Scientist: The target is a GFA family protein from Pseudomonadota.

Target sequence: MAAEITGRCLCGDIRFAVAGPMRSRNHCHCESCRRATSSPFTTWFTVARGDLRWTGTPRLHESSPGVRRGFCPRCGSPLSYQTDRRPDDVDLYAASLDDPAGFEPQYHSHWDERVTWVALADHLPRE

Starting minibinder: GEKSRDEIIAILNALMDEKPDSEEVLQRIAEHVAYIAGVSVETVKEKFSKMSESEIRYILATLKHRFVIEGYTLEELREKARKLLGV

This is the structural model for those sequences.
């Protein structure tokens, strides 16, 4: 049995388990990602909706038509992103992983929207 | 027949994790990009021969982001691939 990918919110009330592969792993510099996390950028991974199980129930905020952002109602940790354009996918945050040490991002998205006071030294593609 | 969305996602994800340190890896990359763009493998290899590794990796990242994250259809992805290759 393959090991599941697991993570949780800060307080532990909301946990996830994923029984399938990550479809994408990227750093996103877009303004919405920065505001949603209060961070200079965030790191996503994408999974199939059918591979994802929650313990606890994230609260959903419709941040724009067709877009829902999940978070822990107790501690506020952002946990997920879903869009009607990709109905079979869920984006989760790499920072929420129980074991973040093995995570390897593949590329940067929205590089032109980055805040420049964070200096990054990786050689990943910058889309 | 045409590959499914899940098959294309798996291909693009695997290509992002390839280490392009051999002719064999570059051949596989060209084969998949040719399928996506709807052009011959020879055309893609000719274009790649004029590009750095970084430029090729940028193309792969762009195709993956558009298809997996932005939800491009295969036809939209094909048009984007042709534009990136200059064909």
């Amino acid at each position: 049995m393959a090991a599941e990918i697991t993570g949780r919110c800060l307080c532990g009330d909301i946990r996830f388990a994923v029984a399938g592969p990550m479809r994408s792993r990227n750093h996103c510099h877009c303004e919405s990602c920065r505001r949603a996390t209060s961070s200079p950028f965030t790191t996503w991974f994408t999974v199939a909706r059918g591979d994802l199980r929650w313990t606890g129930t994230p609260r959903l905020h419709e941040s724009s038509p067709g877009v829902r952002r999940g978070f822990c109602p107790r501690c506020g940790s952002p946990l997920s992103y879903q869009t009607d354009r990709r109905p079979d996918d869920v984006d989760l945050y790499a920072a929420s992983l129980d074991d973040p040490a093995g995570f390897e991002p593949q590329y940067h998205s929205h590089w032109d929207e980055r805040v420049t006071w964070v200096a990054l030294a990786d050689h990943l593609p910058r889309e | 027949g045409e590959k499914s969305r899940d098959e294309i996602i798996a291909i693009l994800n695997a290509l992002m994790d390839e280490k392009p340190d051999s002719e064999e890896v570059l051949q596989r990359i060209a084969e998949h990009v040719a399928y996506i763009a709807g052009v011959s493998v020879e055309t893609v290899k000719e274009k790649f021969s004029k590009m750095s590794e970084s430029e090729i990796r940028y193309i792969l990242a762009t195709l993956k982001h558009r298809f997996v994250i932005e939800g491009y259809t295969l036809e939209e992805l094909r048009e984007k691939a042709r534009k990136l290759l200059g064909v």

All structures and binding outcomes here are predictions from computer models, not measurements.

The binder's Val68, in helix 4, makes a backbone hydrogen bond to the target's Arg86. What does Val68 to Tyr do?

Colleague: It comes out behind in the prediction. The tyrosine lies against the target's Arg23, Ser24 and Arg86 and hydrogen bonds to Asp89, but the binder's Arg5 and Asp6 lose their salt bridges to Asp89 and Arg23. The ring may be displacing useful charge pairs.

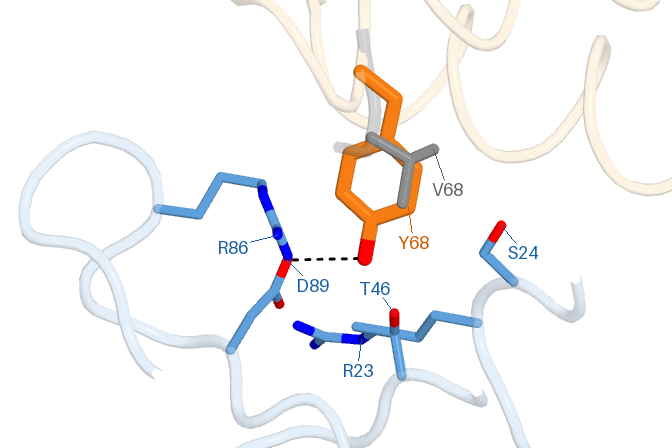
Val68 to Tyr near target Arg23, Ser24, Arg86 and Asp89, with the old side chain gray, the new one orange and target residues blue. In every panel, a dashed line is a polar contact in that particular model; some don't hold up in repeat predictions, and the text doesn't count them.

Scientist: Also in helix 4, Arg57 rests against the target's Pro125. How about Arg57 to Met?

Colleague: That is predicted to be harmless, though no help, so Arg57 stays. Methionine only grazes Pro125, suggesting this contact contributes little.

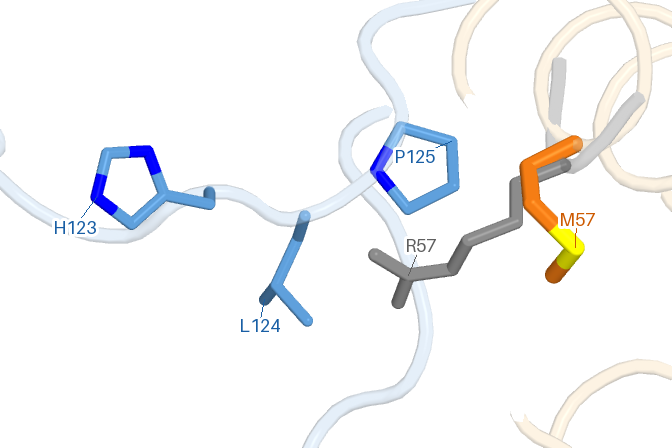
Arg57 to Met beside target His123, Leu124 and Pro125.

Scientist: In helix 1, Asn13 hydrogen bonds to the target's Gln106 and Met22 backbone, while Asp17 bonds to Gln106 and forms a salt bridge with Arg25. What about Asn13 to Asp with Asp17 to Thr?

Colleague: The pair is predicted to be harmful. Asp13 takes over the Arg25 bridge and holds Gln106 but loses Met22, and Thr17 hardly reaches Gln106. Moving the charge seems to thin the hydrogen bond network, though either substitution could be responsible.

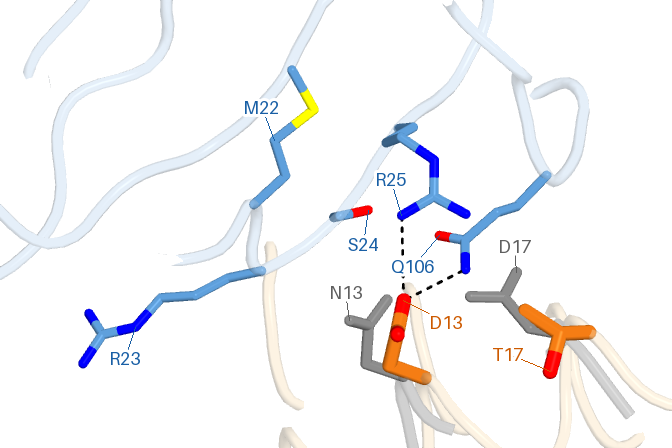
Asn13 to Asp and Asp17 to Thr near target Met22, Arg25 and Gln106.

Scientist: Tyr58, in helix 4, leans on the target's Arg126. What happens with Tyr58 to Leu?

Colleague: This variant comes out ahead in the prediction and becomes the working design. Leucine sits against the target's Glu127 instead. A smaller hydrophobic side chain may fit the end of the target chain better, though the contacts alone don't show why.

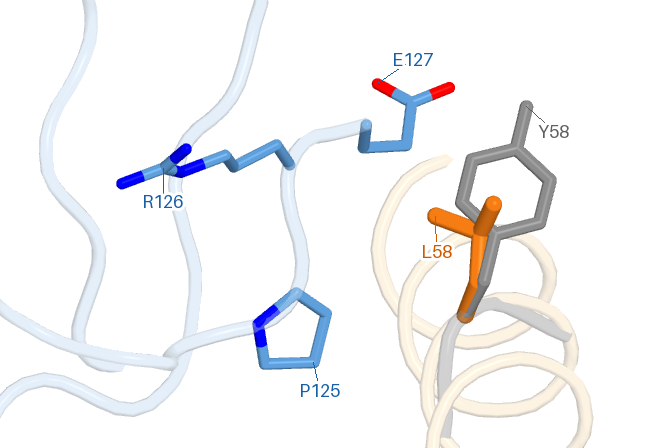
Tyr58 to Leu beside target Pro125, Arg126 and Glu127.

Scientist: Met16, in helix 1, touches the target's Gln106 and Tyr107. And Met16 to Leu?

Colleague: The prediction is essentially level, and Met16 remains. Leucine keeps Gln106 but not Tyr107, so that particular contact looks dispensable.

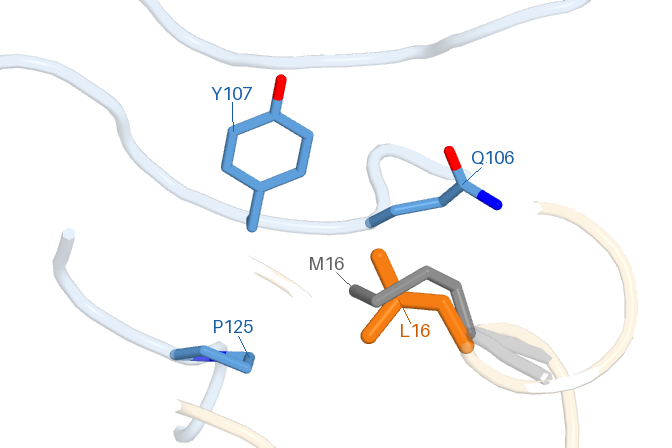
Met16 to Leu near target Gln106, Tyr107 and Pro125.

Scientist: The binder's Ala61, in helix 4, nestles against the target's Tyr107 and Pro125, and Arg57 also meets Pro125. What about Arg57 to Asn with Ala61 to Ser?

Colleague: They come out far behind in the prediction. Asn57 scarcely reaches Pro125, while Ser61 keeps alanine's neighbors. Since methionine was tolerated at 57, I suspect the cost of burying a hydroxyl between two rings, but this variant doesn't isolate it.

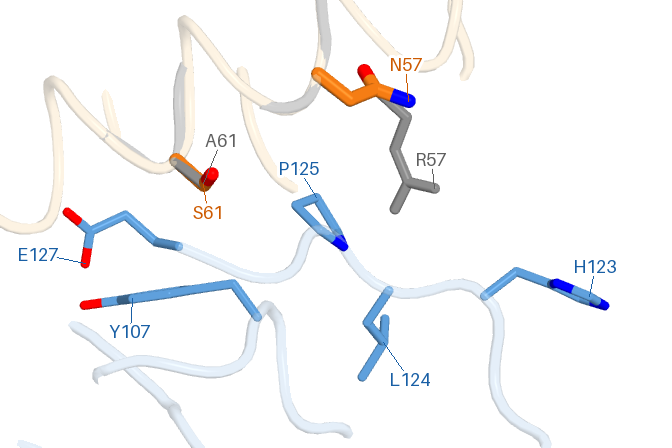
Arg57 to Asn and Ala61 to Ser near target Tyr107 and Pro125.

Scientist: The binder's Asp17 holds the target's Arg25 and Gln106, and Leu58 contacts Glu127. How do Asp17 to Glu and Leu58 to Ala fare?

Colleague: Together they are predicted to be harmful. Glu17 keeps the salt bridge but drops Gln106, Ala58 only brushes Arg126, and the binder's Ala61 slips off Pro125. The longer acid may fit poorly, or alanine may be too small.

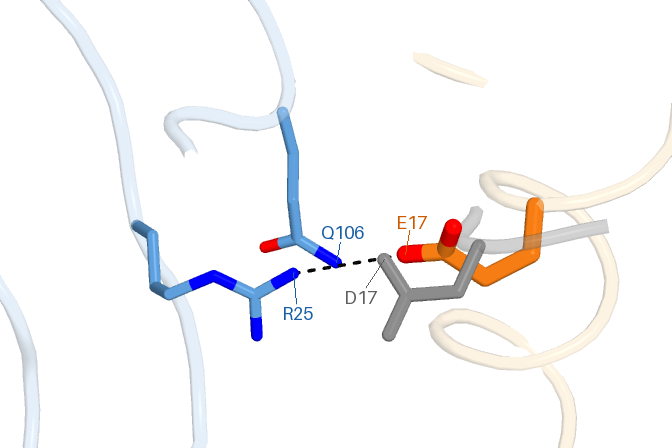
Asp17 to Glu beside target Arg25 and Gln106.

Scientist: In helix 4, His65 touches and hydrogen bonds to the target's Tyr107, and Ile69 bonds through its backbone to Arg86. What of His65 to Asn with Ile69 to Trp?

Colleague: The prediction puts that behind. Asn65 bonds to Tyr107 and Glu127, and Trp69 spreads over the target's Asn26, Cys28, Trp44 and Asp91. The added contacts don't explain the result, though covering Asp91 without a charge partner could be costly.

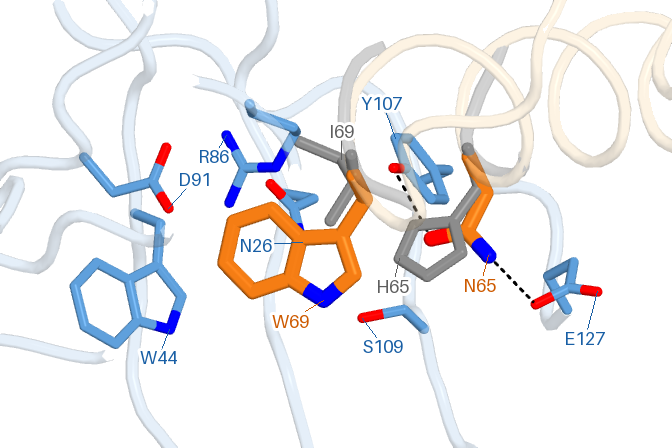
His65 to Asn and Ile69 to Trp near target Asn26, Trp44, Asp91, Tyr107 and Glu127.

Scientist: Lys64, in the same helix, lies against the target's Ser24 and hydrogen bonds to Gln106 and the Arg23 backbone. Suppose we take Lys64 to Phe and Ile69, with its backbone bond to Arg86, to Met?

Colleague: That is predicted to be helpful, and both enter the working design. Phe64 trades the hydrogen bonds for packing with Ser24, Gln106 and Tyr107, while Met69 keeps the backbone bond and also leans on Arg86. Burying a ring may be easier than burying a charge near the target's arginines, but the credit can't be divided.

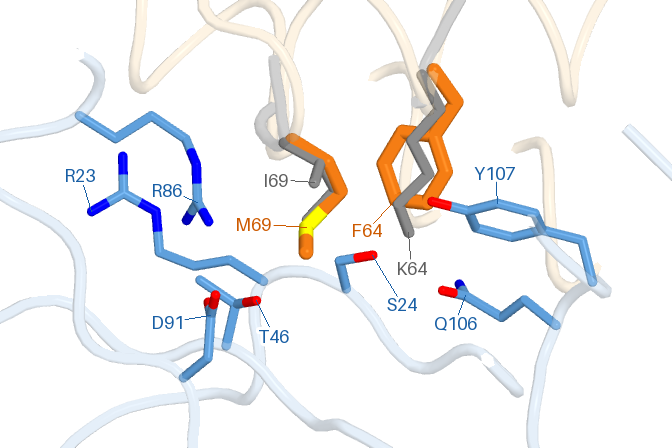
Lys64 to Phe and Ile69 to Met near target Ser24, Arg86, Gln106 and Tyr107.

Scientist: Leu12, in helix 1, has no lasting target contact, and the binder's Met69 engages Arg86. What about Leu12 to Met with Met69 to Lys?

Colleague: This comes out ahead in the prediction, and both are carried forward. Lys69 retains the backbone bond and adds a salt bridge to the target's Asp91 and a hydrogen bond to Asn26. That polar fit is the likelier cause, although Met12, still without steady contact, could act indirectly.

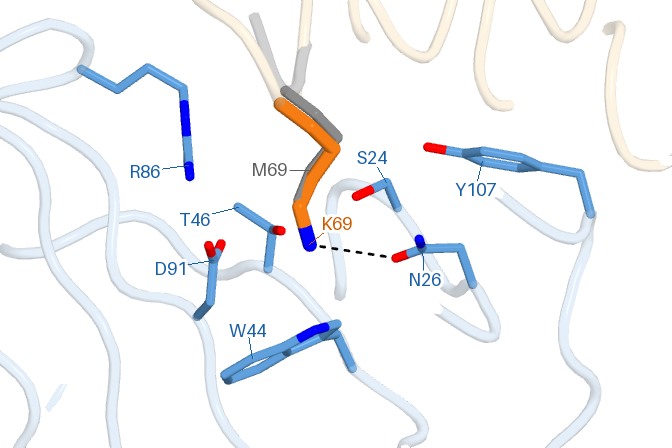
Met69 to Lys near target Asn26, Arg86 and Asp91.

Scientist: The binder's Ala61 sits by the target's Tyr107 and Pro125, and His65 bonds to Tyr107 and touches Ser109. How about Ala61 to Val with His65 to Lys?

Colleague: They are predicted to be very harmful. Both reach the target's Glu127, with Lys65 forming a salt bridge there and bonding to Ser109 instead of Tyr107. Meanwhile the binder's Arg57, Val68 and Lys69 lose hydrogen bonds to His123, Arg86 and Asn26, respectively. Either substitution may be shifting the helix.

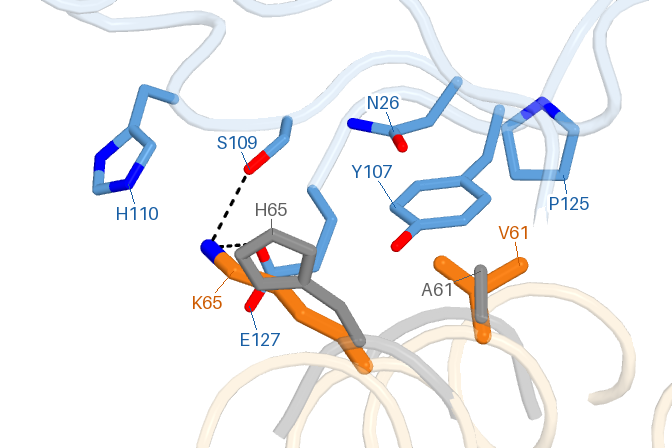
Ala61 to Val and His65 to Lys near target Tyr107, Ser109, Pro125 and Glu127.

Scientist: And Ala61 to Arg alone, at that same spot against the target's Tyr107 and Pro125?

Colleague: It falls far behind in the prediction. Arginine touches the same residues, but the binder's Asp17 loses its bond to Gln106, and Arg57 its bond to the His123 backbone. This site probably needs something small and nonpolar, which would fit the serine and valine variants too.

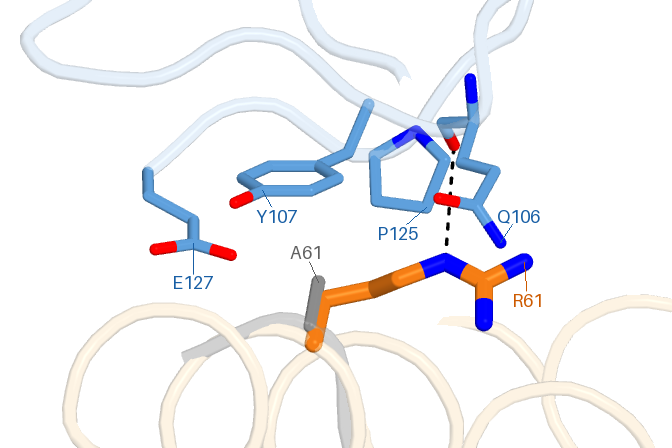
Ala61 to Arg near target Gln106, Tyr107 and Pro125.

Scientist: Asp6, in helix 1, forms a salt bridge with the target's Arg23. What does Asp6 to Thr do?

Colleague: It makes little predicted difference and isn't adopted. Threonine hydrogen bonds to Arg23, so a neutral polar partner appears sufficient.

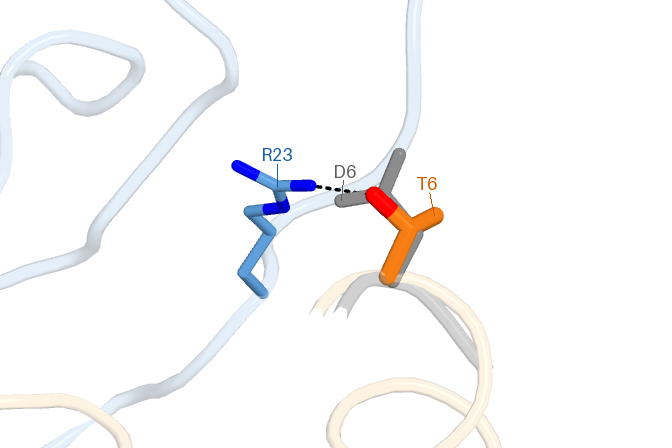
Asp6 to Thr beside target Arg23.

Scientist: The binder's Phe64 rests on the target's Ser24 and Tyr107, and Lys69 bonds to Asn26, Arg86 and Asp91. What about Phe64 to Arg with Lys69 to Met?

Colleague: That variant comes out far behind, with no reliable bound arrangement predicted, so I can't describe its contacts. Methionine at 69 was workable earlier, which casts suspicion on a bulky positive charge at 64, without proving it.

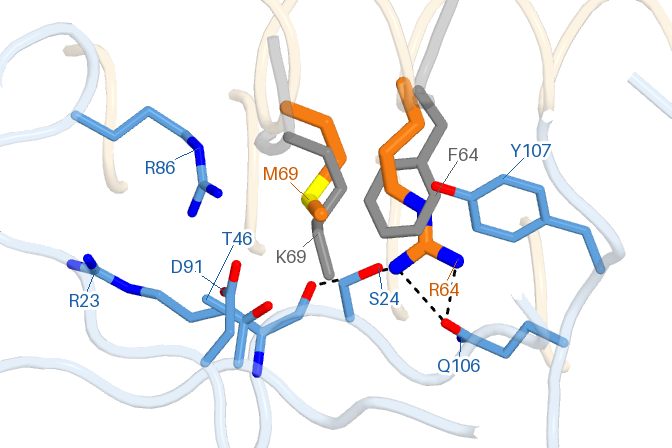
Phe64 to Arg and Lys69 to Met near target Ser24, Arg86, Asp91 and Tyr107.

Scientist: Ile9, in helix 1, contacts the target's Arg23, and Arg66, in helix 4, pairs with Glu127. And Ile9 to Thr with Arg66 to Lys?

Colleague: They are predicted to be harmless but bring no gain, so the working design stands. Thr9 still meets Arg23, Lys66 hardly touches Glu127, and the binder's Arg5 loses its bridge to Asp89. Those salt bridges may matter little, perhaps because water competes for them.

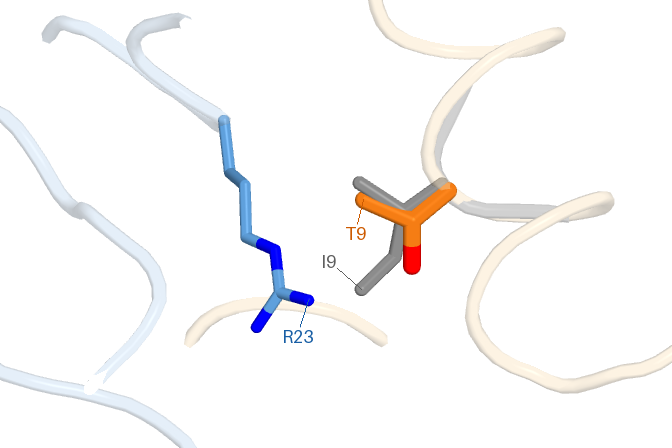
Ile9 to Thr beside target Arg23.

Scientist: The binder's Asn13 bonds to the target's Met22 and Gln106, and Leu58 lies against Glu127. What happens with Asn13 to Arg and Leu58 to Val?

Colleague: The predicted harm is large. Arg13 keeps the Met22 bond but loses Gln106 and lies along the target's Pro21 and Arg23, while Val58 just skims Pro125 and Arg126. Added positive charge by an arginine, reduced packing, or both may be responsible.

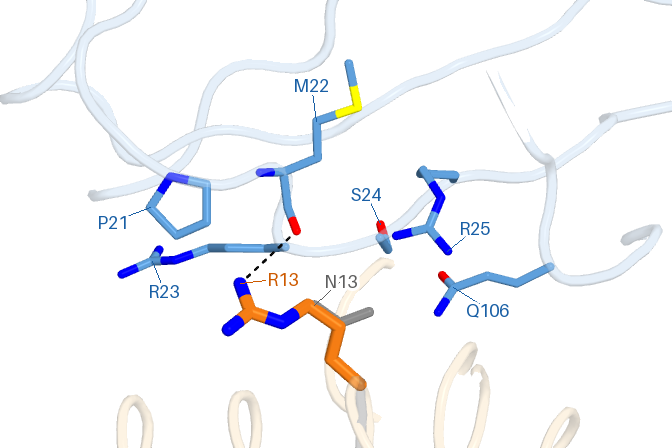
Asn13 to Arg near target Pro21, Met22, Arg23 and Gln106.

Scientist: Glu70, in helix 4, makes a backbone hydrogen bond to the target's Arg85. What about Glu70 to Asp?

Colleague: It is neutral in the prediction, and Glu70 stays. The bond survives, presumably because it doesn't depend on side chain length.

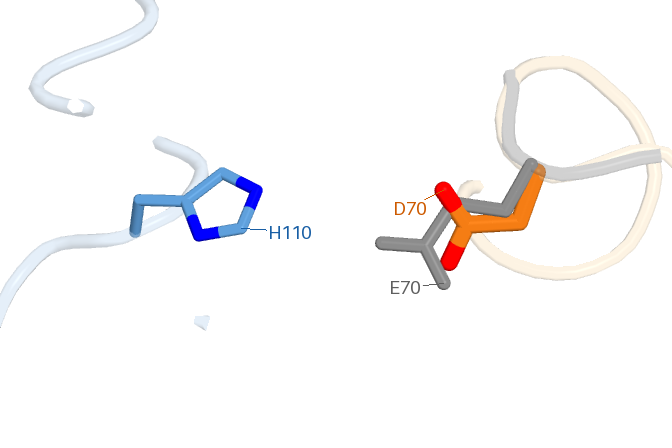
Glu70 to Asp near target His110.

Scientist: Thr62, in helix 4, touches the target's Glu127, and His65 engages Tyr107 and Ser109. How do Thr62 to Lys and His65 to Met fare?

Colleague: The prediction leaves them far behind. Lys62 touches Glu127 without forming a salt bridge, and Met65 keeps the packing but loses the Tyr107 hydrogen bond. The binder's Leu58 and Ala61 also lose contact with Glu127 and Tyr107, respectively. Histidine may help seat this helix, though it was never changed alone.

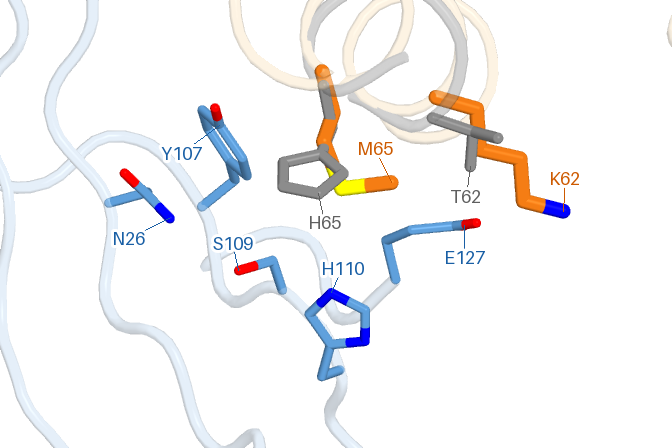
Thr62 to Lys and His65 to Met near target Tyr107, Ser109 and Glu127.

Scientist: With the binder's Thr62 against the target's Glu127, and Lys69 holding Asn26, Arg86 and Asp91, what about Thr62 to Val with Lys69 to Met?

Colleague: That is predicted to be harmful. Val62 still touches Glu127, though the binder's Leu58 no longer does, and Met69 keeps only the Arg86 backbone bond. Losing Asp91 and Asn26 is a plausible cause, but valine may contribute.

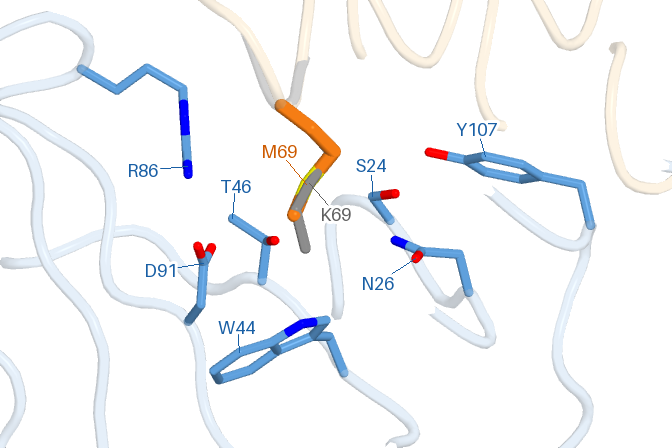
Lys69 to Met near target Asn26, Arg86 and Asp91.

Scientist: Which design is best overall?

Colleague: The one carrying Leu12 to Met, Tyr58 to Leu, Lys64 to Phe and Ile69 to Lys. It comes out far ahead of the start in the prediction, with a confidently modelled interface.

Final sequence: GEKSRDEIIAIMNALMDEKPDSEEVLQRIAEHVAYIAGVSVETVKEKFSKMSESEIRLILATLFHRFVKEGYTLEELREKARKLLGV

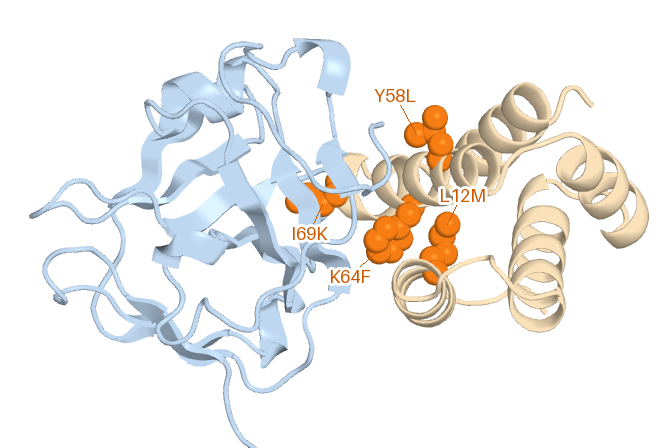
The final complex, with the target pale blue, the binder pale orange and side chains that differ from the start as orange spheres.

Scientist: So what does this target want from a binder?

Colleague: On binder helix 4, the predictions favor leucine at 58 against the target's Glu127, tiny alanine at 61 by Tyr107 and Pro125, phenylalanine at 64 over Ser24 and Tyr107, histidine at 65 bonding to Tyr107, and lysine at 69 reaching Asp91 and Asn26. On helix 1, they favor the short polar pair Asn13 and Asp17, tying together the target's Met22, Arg25 and Gln106. Several of these preferences rest on paired substitutions.

Binder positions 6, 9, 16, 57, 66 and 70 tolerate the modest changes tried. The predictions argue against a larger or polar residue at 61, a bulky ring at 68 and, less certainly, arginine at 13 or 64. They also disfavor new contacts that come at the expense of the surrounding network.